# An antibody interface on the surface of RusA

The surface covered by this binder combined a helical stretch, the charged loop that follows it, a neighbouring strand with aromatic side chains, and the end of another helix. It belonged to RusA, a prophage-encoded endonuclease that resolves Holliday junctions. The binder was an antibody Fv.

Target sequence: MNQTIEFFITMRVPTVTHQEKKVSVVNGKPHFYEPPELADARNKFETYFAPHRPEKPFTGTVRLMTKWLFPVTGKHRSGEYKATKPDTDNMIKLLKDVMTKLEFWGDDAQVASEITEKFWSDRQGIYVKIEKV

Starting design: VH: QVQLVQSGAEVKKPGASVKVSCKAFGYTSTRYEIHWVRQAPGQGLEWVGWIYLKKGITRYAQKFQGRVTMTRDTSISTAYMELSRLRSDDTAVYYCARGPGSSHGNMVSWGQGTMVTVSS VL: DIQMTQSPSSVSASVGDRVTIACQASQYIFNNLNWYQQRPGKAPQLLIYKASNLQSGVPSRFSGSGSGTDFTLTINSLQPEDFATYYCQQSEDAAYTFGGGTKLEIK

This is the structural model for those sequences.
């Protein structure tokens, strides 16, 4: 019998992505570091997702569904798909990295089914559903 | 099976800080959070924050943000809550409670409480 | 933060009565709702988790129901040890919040 974890995180959805890591030179060598905006987004994900960890990391095959809700602007209406930045693959990559560090699973390769959608909405946040397949 | 034992009662003056400890016995995993919940005399329960013991990740209630710091020492299975710039309305019993380390978000084991009295 | 509203704030009842306590969330919380009992002078104790699941060792006269925004704790056939204060607590948002409590007093 497989458990399903389902919740909604009320938060401002970050628009920074993994691809925005920066480099500096220390003692003549490159050092990669996370810009403050990306570090802030990562910290918020860690804080908001930690209490939703399963009792033990998921084993086997995992299905992950996320719906990313951005506040309506201008001419858009709530419930409309958002067809502008950020790109869905960039958004989910940061989240999956955080969820792996929080031990939702042992390895994010276990996520064999992944559904990521983004919407304009009257609510801000992230809907999350995790189930073992 | 898990026992949570808190440090003793404290009497403080306004403006001071207090640090309460919560030591866990009978459980070796660090894959759980310790919550801090306070209760002023004759009042209800008020969540202060939590710390995830394994990683040190914290979340604080908005009203305590900037005044509370939660830390831990996993080598001795102990969590700490420090509250600064104390006011008389911080007088309360402060409980620590252990979550199951699961998506339940519940508090299954509670410490005995630590009375913190703030008076001039 | 999610506000949790409990009603009533107090209730008087007799041994053997059935009592219901309501808890309403300010937003949709799925089934992420827990119930606690606190006897005078004691730390709270978990009764119900995830809206309807009895914690181990809790008598079957306690039950929980509801989802979304409206939740109920029911105590069937009250016993003398059930006179206490009851709190709901949401675990949907990482910044947890408690209801204001319901004091159950002997009539």
């Amino acid at each position: 019998m497989n458990q399903t974890i389902e919740f909604f995180i009320t938060m401002r959805v970050p628009t920074v992505t993994h691809q925005e890591k920066k480099v500096s030179v220390v003692n003549g060598k490159p050092h990669f570091y996370e810009p403050p905006e990306l570090a802030d987004a990562r910290n918020k994900f860690e804080t908001y997702f930690a209490p939703h960890r399963p009792e033990k990391p998921f084993t086997g095959t995992v299905r992950l569904m996320t719906k990313w809700l951005f506040p309506v602007t201008g001419k858009h209406r709530s419930g409309e798909y958002k067809a502008t930045k950020p790109d869905t693959d960039n958004m989910i990559k940061l989240l999956k990295d955080v969820m792996t560090k929080l031990e939702f699973w042992g390895d994010d390769a276990q996520v064999a089914s992944e559904i990521t959608e983004k919407f304009w909405s009257d609510r801000q946040g992230i809907y999350v559903k995790i189930e073992k397949v | 099976q898990v026992q949570l034992v808190q440090s003793g009662a404290e009497v403080k003056k306004p403006g001071a800080s207090v640090k309460v400890s919560c030591k866990a016995f009978g459980y070796t995993s660090t894959r759980y959070e310790i919550h801090w919940v306070r209760q002023a005399p004759g009042q209800g329960l008020e969540w202060v924050g939590w710390i995830y013991l394994k990683k040190g990740i914290t979340r604080y209630a908005q009203k305590f943000q900037g005044r509370v710091t939660m830390t831990r020492d996993t080598s001795i299975s102990t969590a700490y809550m420090e509250l600064s710039r104390l006011r008389s309305d911080d007088t309360a019993v402060y409980y620590c409670a252990r979550g199951p380390g699961s998506s339940h978000g519940n508090m299954v084991s509670w410490g005995q409480g630590t009375m913190v009295t703030v008076s001039s | 933060d999610i506000q949790m509203t409990q009603s009533p704030s107090s209730v008087s009842a007799s041994v053997g009565d059935r009592v219901t306590i309501a808890c309403q969330a300010s937003q949709y919380i799925f089934n992420n709702l827990n119930w606690y009992q606190q006897r005078p002078g004691k730390a709270p104790q978990l009764l119900i988790y995830k809206a309807s699941n009895l914690q181990s060792g809790v008598p079957s006269r306690f039950s929980g129901s509801g989802s979304g925004t409206d939740f109920t704790l029911t105590i069937n056939s009250l016993q003398p040890e059930d006179f206490a204060t009851y709190y709901c607590q949401q675990s949907e948002d990482a910044a947890y919040t408690f209801g204001g409590g319901t004091k159950l007093e002997i009539k």

All structures and binding changes here were computed by a predictive model, and none was measured. Residues are numbered sequentially along each chain, without an antibody numbering scheme. Each candidate was made from the best design so far and compared with it.

## The heavy-chain loops and the light-chain edge

The first candidate combined heavy-chain I57P with light-chain D93E. I57 had rested against target E46, while D93 had only grazed target T10. Predicted affinity decreased, and the starting design stayed. The variant could not be placed reliably on the target, so its contacts were unknown. Proline restricts the backbone and may have distorted CDR-H2, although the longer acid could also have contributed.

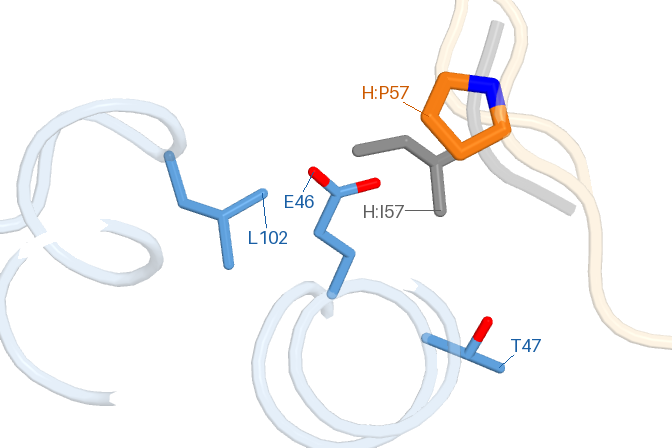
Heavy-chain I57P is overlaid on the earlier pose near target E46, T47 and L102, with the old side chain gray, the new one orange and target residues blue. These views use one predicted model apiece and draw its polar contacts as dashes; a bond that most other predictions lack is treated as absent in the text.

Next came heavy-chain R31V and S102T with light-chain E92H. R31 had formed a salt bridge with target E103 and hydrogen bonds to the backbone of target P54, E55 and E103. S102 had touched target E55, and E92 had lain against target F7 and F8, hydrogen bonding to the F8 backbone. Modelled affinity declined. No dependable pose emerged. Valine cannot reproduce arginine's polar contacts, which was one possible cost among several.

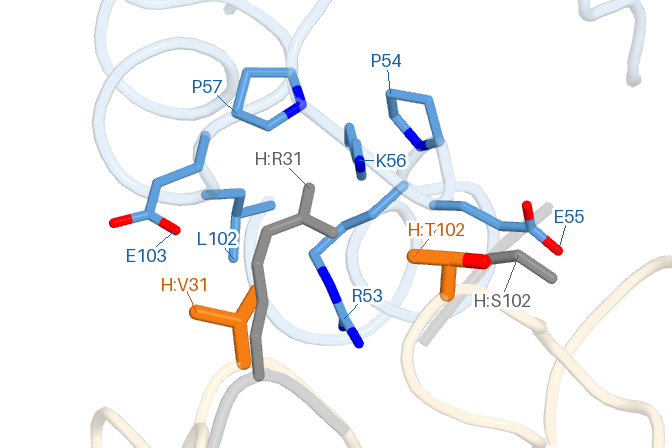
Heavy-chain R31V and S102T are overlaid on the earlier pose beside target R53, E55 and E103.

Heavy-chain G101M was paired with light-chain Q27N. G101 had skimmed target R53, P54 and E55, and Q27 had hydrogen bonded to target T10. The pair was predicted to disfavor complex formation, and its placement was uncertain. Methionine may have crowded the target loop, or the shorter asparagine may have fallen short of T10.

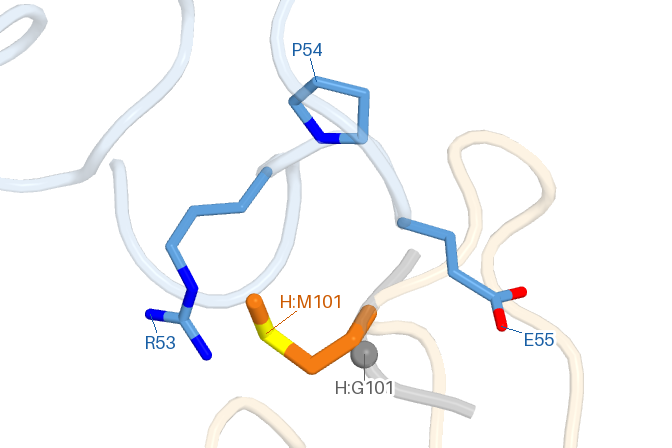
Heavy-chain G101M is shown with target R53, P54 and E55.

Heavy-chain S102G, S103D and H104D rewrote part of CDR-H3. S102 had contacted target E55, S103 had met target I5 and H52 and made a backbone hydrogen bond with target R53, and H104 had lacked a steady partner. The computed outcome was negative for binding, with no convincing pose. Added acids near target E55 might have been repelled, and glycine might have loosened the loop.

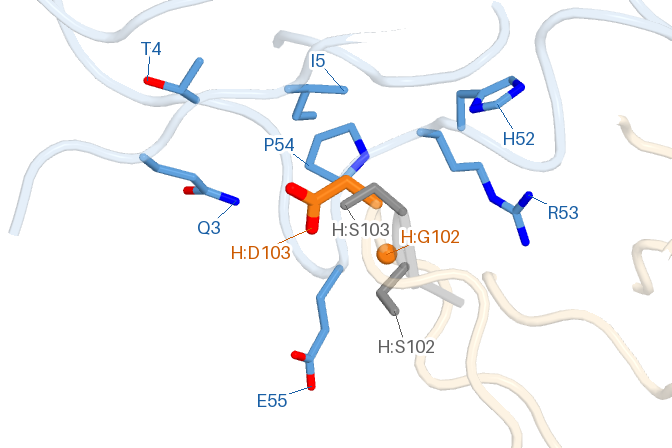
Heavy-chain S103D and S102G are shown near target I5, H52, R53 and E55.

Light-chain E92D and D93P altered the residues that had bonded to the backbone of target F8 and brushed target T10, respectively. Relative to the starting design, they seemed in the model to disfavor association. The binder's position was unresolved. Aspartate may have been too short to reach the strand, or proline may have bent CDR-L3 away.

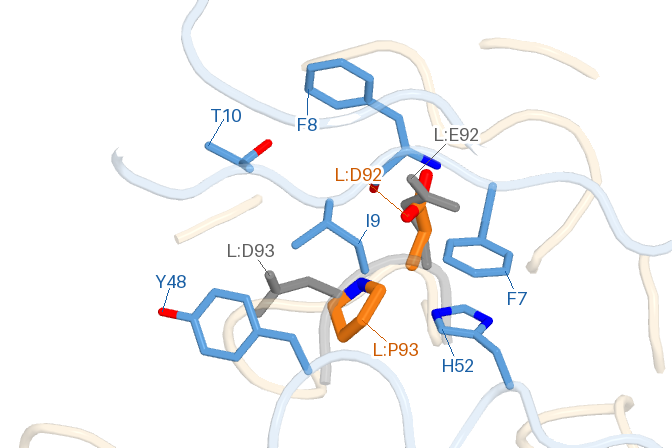
Light-chain E92D and D93P are overlaid on the earlier pose by target F7, F8, T10 and H52.

Heavy-chain R31L came with light-chain F30M. R31 had bridged to target E103, and the F30 ring had nestled against target E6, F7, F8 and Y127. Expected affinity for the target decreased, and no reliable complex was found. Giving up a salt bridge and an aromatic contact together plausibly weakened separate parts of the interface.

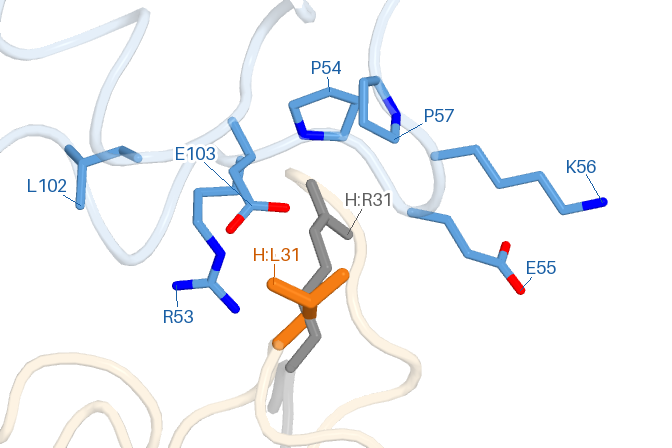
Heavy-chain R31L is shown with target R53, P54, E55 and E103.

## The CDR3 loops and the target surface around P51 and E55

Heavy-chain G101R and S102M put long side chains where small ones had bordered target E55. For this candidate, computed affinity declined. Its pose was too uncertain to interpret. Although arginine could in principle pair with E55, the loop may have lacked room for the added bulk or needed glycine's flexibility.

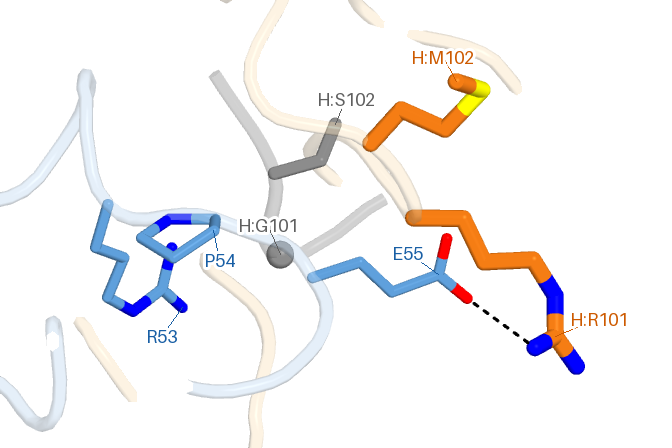
Heavy-chain G101R and S102M are shown beside target R53, P54 and E55.

Heavy-chain I57T and light-chain S91R replaced a residue resting on target E46 and one just reaching target H52. The prediction left complex formation about unaffected, and neither substitution was kept. T57 only grazed target E46 and T47, while R91 hydrogen bonded to the backbone of target P51. Hydrogen bonds to the backbone of target P54 and E55 passed from heavy-chain R31 to heavy-chain S102, so gains and losses may have cancelled.

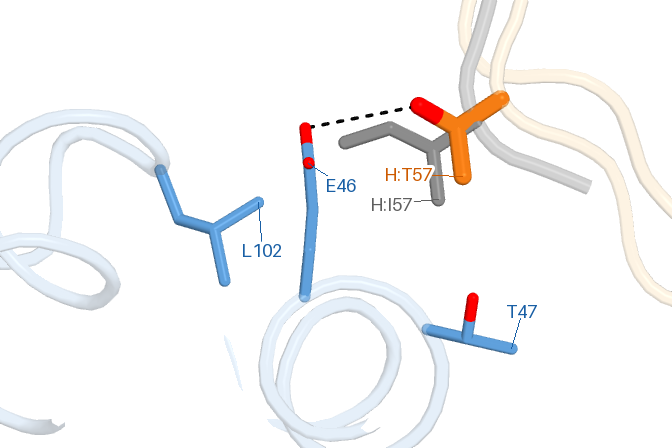
Heavy-chain I57T is shown with target E46, T47 and L102.

Heavy-chain P100Q changed a CDR-H3 residue that had made no consistent target contact. Computed against the starting design, the outcome was positive for binding, and this became the best design so far. Q100 lay against target E55 and hydrogen bonded to it. As the only substitution, it earned the credit, probably because its amide could donate a hydrogen bond to the acid, though releasing proline's constraint may also have helped.

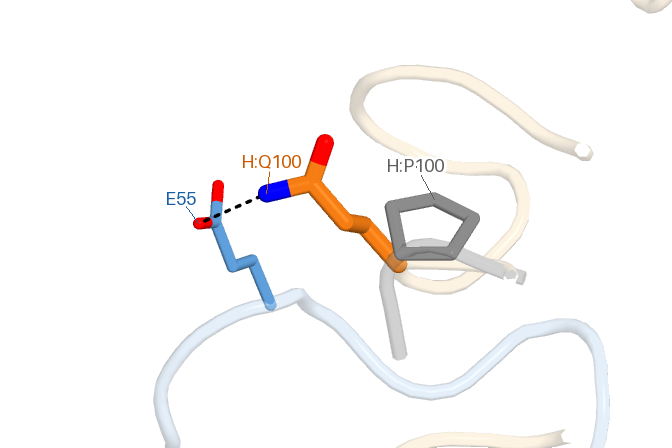
Heavy-chain P100Q is shown beside target E55.

Heavy-chain Q100P then removed that partner of target E55, alongside light-chain D93P, at a position with no steady contact. Relative to the best design so far, the pair seemed to disfavor the modelled complex strongly, and Q100 stayed. No trustworthy pose remained. This candidate amounted to the starting design plus D93P, which suggested that proline there was harmful in itself, perhaps by reshaping CDR-L3.

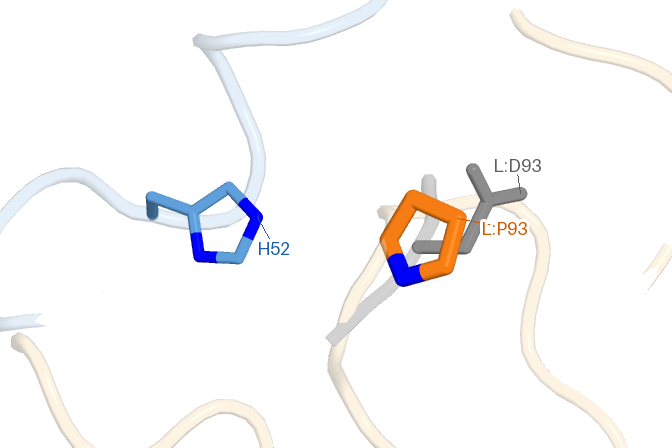
Light-chain D93P is overlaid on the earlier pose near target H52.

Heavy-chain E33L and G105L were combined with light-chain E92Q. E33 had formed a salt bridge with target R53, G105 had lacked a regular partner, and E92 had contacted target F7, F8 and H52. Predicted affinity increased greatly, and all three were carried forward.

The pose shifted, and both leucines settled against target P51. Q92 kept the hydrogen bond to the backbone of target F8 and added one to target T10, while heavy-chain R31 and Y52 gained hydrogen bonds to target R53. Covering the nonpolar proline ring may have outweighed the lost salt bridge, but no substitution was tested separately.

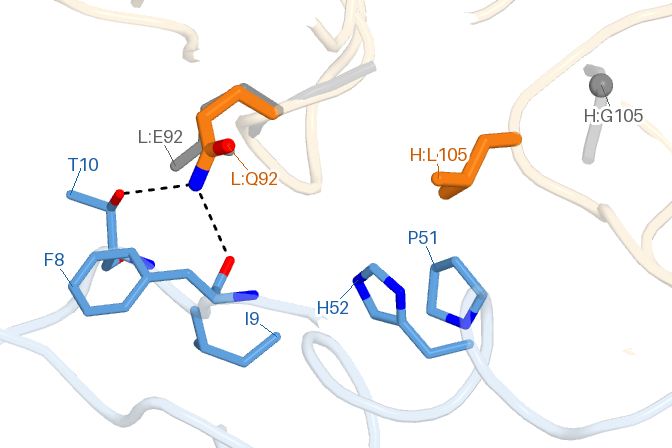
Light-chain E92Q and heavy-chain G105L are shown near target F8, T10 and P51, with the old binder overlaid on the new pose.

## The patch around target L102 and E103

Heavy-chain R31L returned, now with light-chain Y96F. R31 had held its salt bridge to target E103 and its hydrogen bonds to the target backbone, while Y96 had scarcely reached target P51. Modelled affinity declined, and the pair was dropped. L31 touched E103 and kept a backbone hydrogen bond to target R53, and F96 pressed against P51. Loss of arginine's polar network seemed the likeliest cause, consistent with the earlier candidates that replaced it.

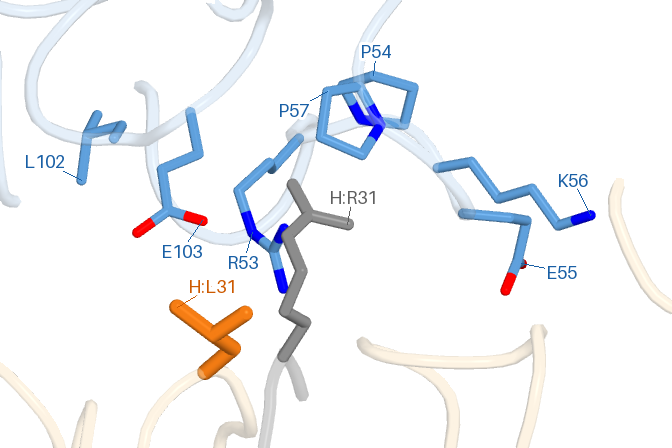
Heavy-chain R31L is shown among target R53, E55, P57 and E103.

Light-chain Y96F was also tried with heavy-chain K55L. K55 had leaned on target E103, and Y96 had grazed target P51. This pair likely favored complex formation, according to the prediction, and became the best design so far. L55 lay against target K101 and L102, F96 met P51, and light-chain A94 gained contact with target Y48. Leucine plausibly suited L102 and the hydrocarbon stem of K101. Because Y96F appeared in both a gain and a loss, its own contribution remained unclear.

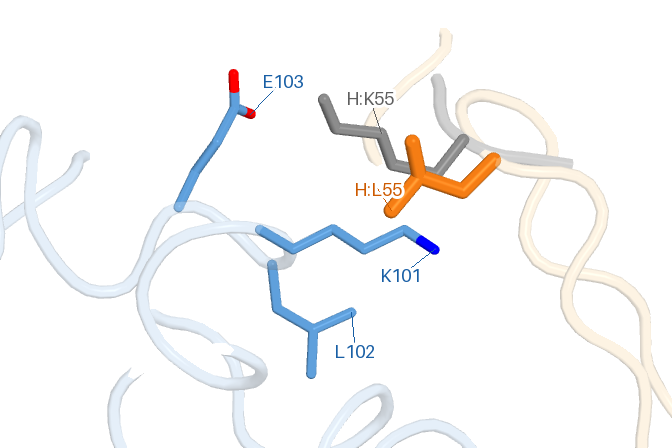
Heavy-chain K55L is shown with target K101, L102 and E103.

## The target strand at F8 and the adjacent helix

Heavy-chain R59F and light-chain Q92Y introduced aromatic rings. R59 had touched target T47, and Q92 had hydrogen bonded to target T10 and the backbone of target F8. The computed outcome was strongly negative for binding. Yet F59 contacted target T47 and Y48, and Y92 retained the hydrogen bonds while resting on F8. These contacts did not explain the loss.

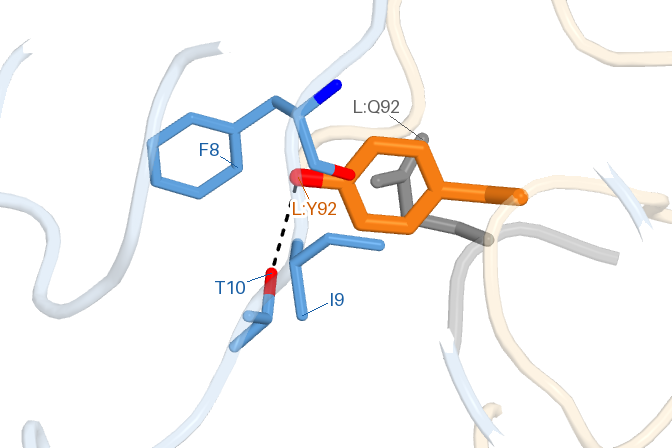
Light-chain Q92Y is shown beside target F8, I9 and T10.

Heavy-chain Y52R and L105F came with light-chain F30V. Y52 had lain against target R53 and L102, L105 against target P51, and F30 against target F8. Compared with the best design so far, the set appeared to disfavor the predicted complex heavily. No clear pose was obtained. Arginine may have been repelled by R53, phenylalanine may have crowded P51, and valine may have left F8 uncovered.

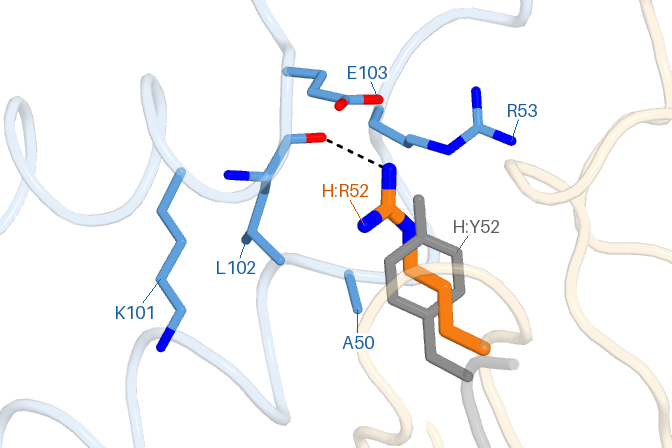
Heavy-chain Y52R is shown near target A50, R53 and L102.

Another candidate combined heavy-chain H104L with light-chain F30D and Q92E. H104 had touched target P51 and hydrogen bonded to the backbone of target R53, while F30 and Q92 had both engaged target F8. Expected affinity decreased sharply. L104 contacted P51 and R53 without the hydrogen bond, and D30 merely brushed target R123. E92 kept its bond to target T10 and formed a salt bridge with R123, but let go of F8. The new charge pair apparently could not repay the lost aromatic contact and bonds to the target backbone.

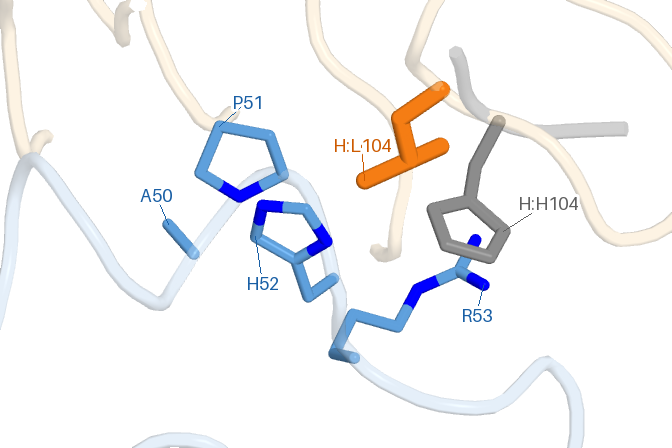
Heavy-chain H104L is shown with target A50, P51, H52 and R53.

Light-chain A94P replaced an alanine that had sat against target Y48. For this variant, predicted affinity declined, and alanine was retained. P94 made no steady target contact, although heavy-chain I57 gained contact with target T47 and heavy-chain R59 with Y48. Proline probably altered CDR-L3 enough to spoil a small, close fit.

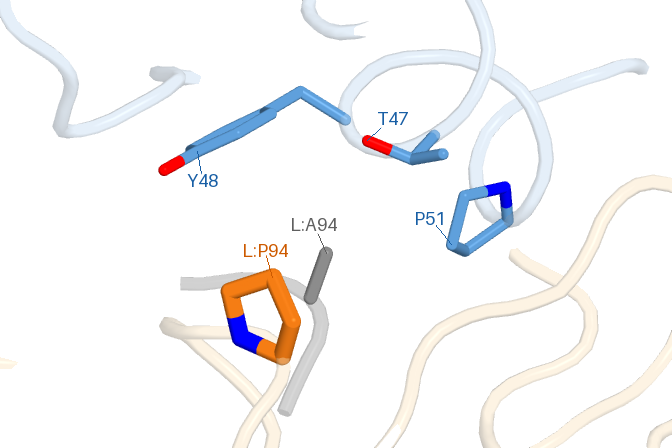
Light-chain A94P is shown near target T47, Y48 and P51.

## The interface as a whole

The best design overall carried heavy-chain E33L, K55L, P100Q and G105L with light-chain E92Q and Y96F. It was predicted to bind far better than the starting design, and its interface was modelled with confidence.

Final design: VH: QVQLVQSGAEVKKPGASVKVSCKAFGYTSTRYLIHWVRQAPGQGLEWVGWIYLKLGITRYAQKFQGRVTMTRDTSISTAYMELSRLRSDDTAVYYCARGQGSSHLNMVSWGQGTMVTVSS VL: DIQMTQSPSSVSASVGDRVTIACQASQYIFNNLNWYQQRPGKAPQLLIYKASNLQSGVPSRFSGSGSGTDFTLTINSLQPEDFATYYCQQSQDAAFTFGGGTKLEIK

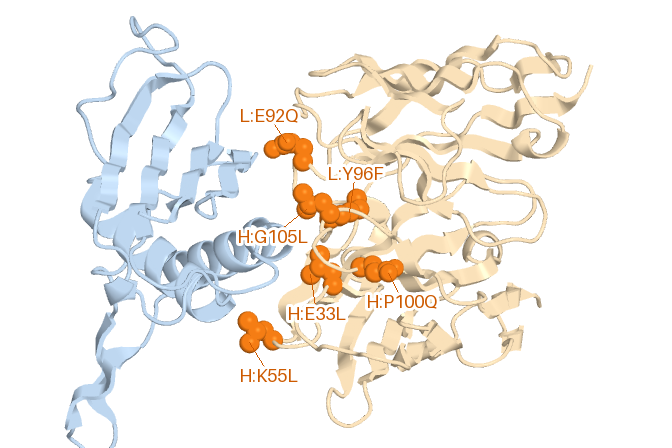
The whole final complex is shown with the target pale blue, the binder pale orange and the side chains that differ from the start as orange spheres.

The predictions favored a largely nonpolar enclosure for target P51, built from heavy-chain L33, W50, H104 and L105 and light-chain F96. Beside it, heavy-chain Y52 and L55 covered target L102. Polar groups were favored where they had partners: positive heavy-chain R31 and K54 at target E103, and heavy-chain H104 at the backbone of target R53. Glutamine was preferred to proline at heavy-chain position 100, although its contact with target E55 did not persist in the final interface. On the light chain, the favored arrangement had aromatic F30 on target F8, the neutral amide of Q92 bonding to the strand, and small A94 against target Y48.

The predictions argued against proline at light-chain positions 93 and 94. More tentatively, since these substitutions came in groups, they discouraged removing heavy-chain R31 or light-chain F30, enlarging heavy-chain G101, adding acids to CDR-H3, and placing aromatic rings at heavy-chain position 59 and light-chain position 92 together.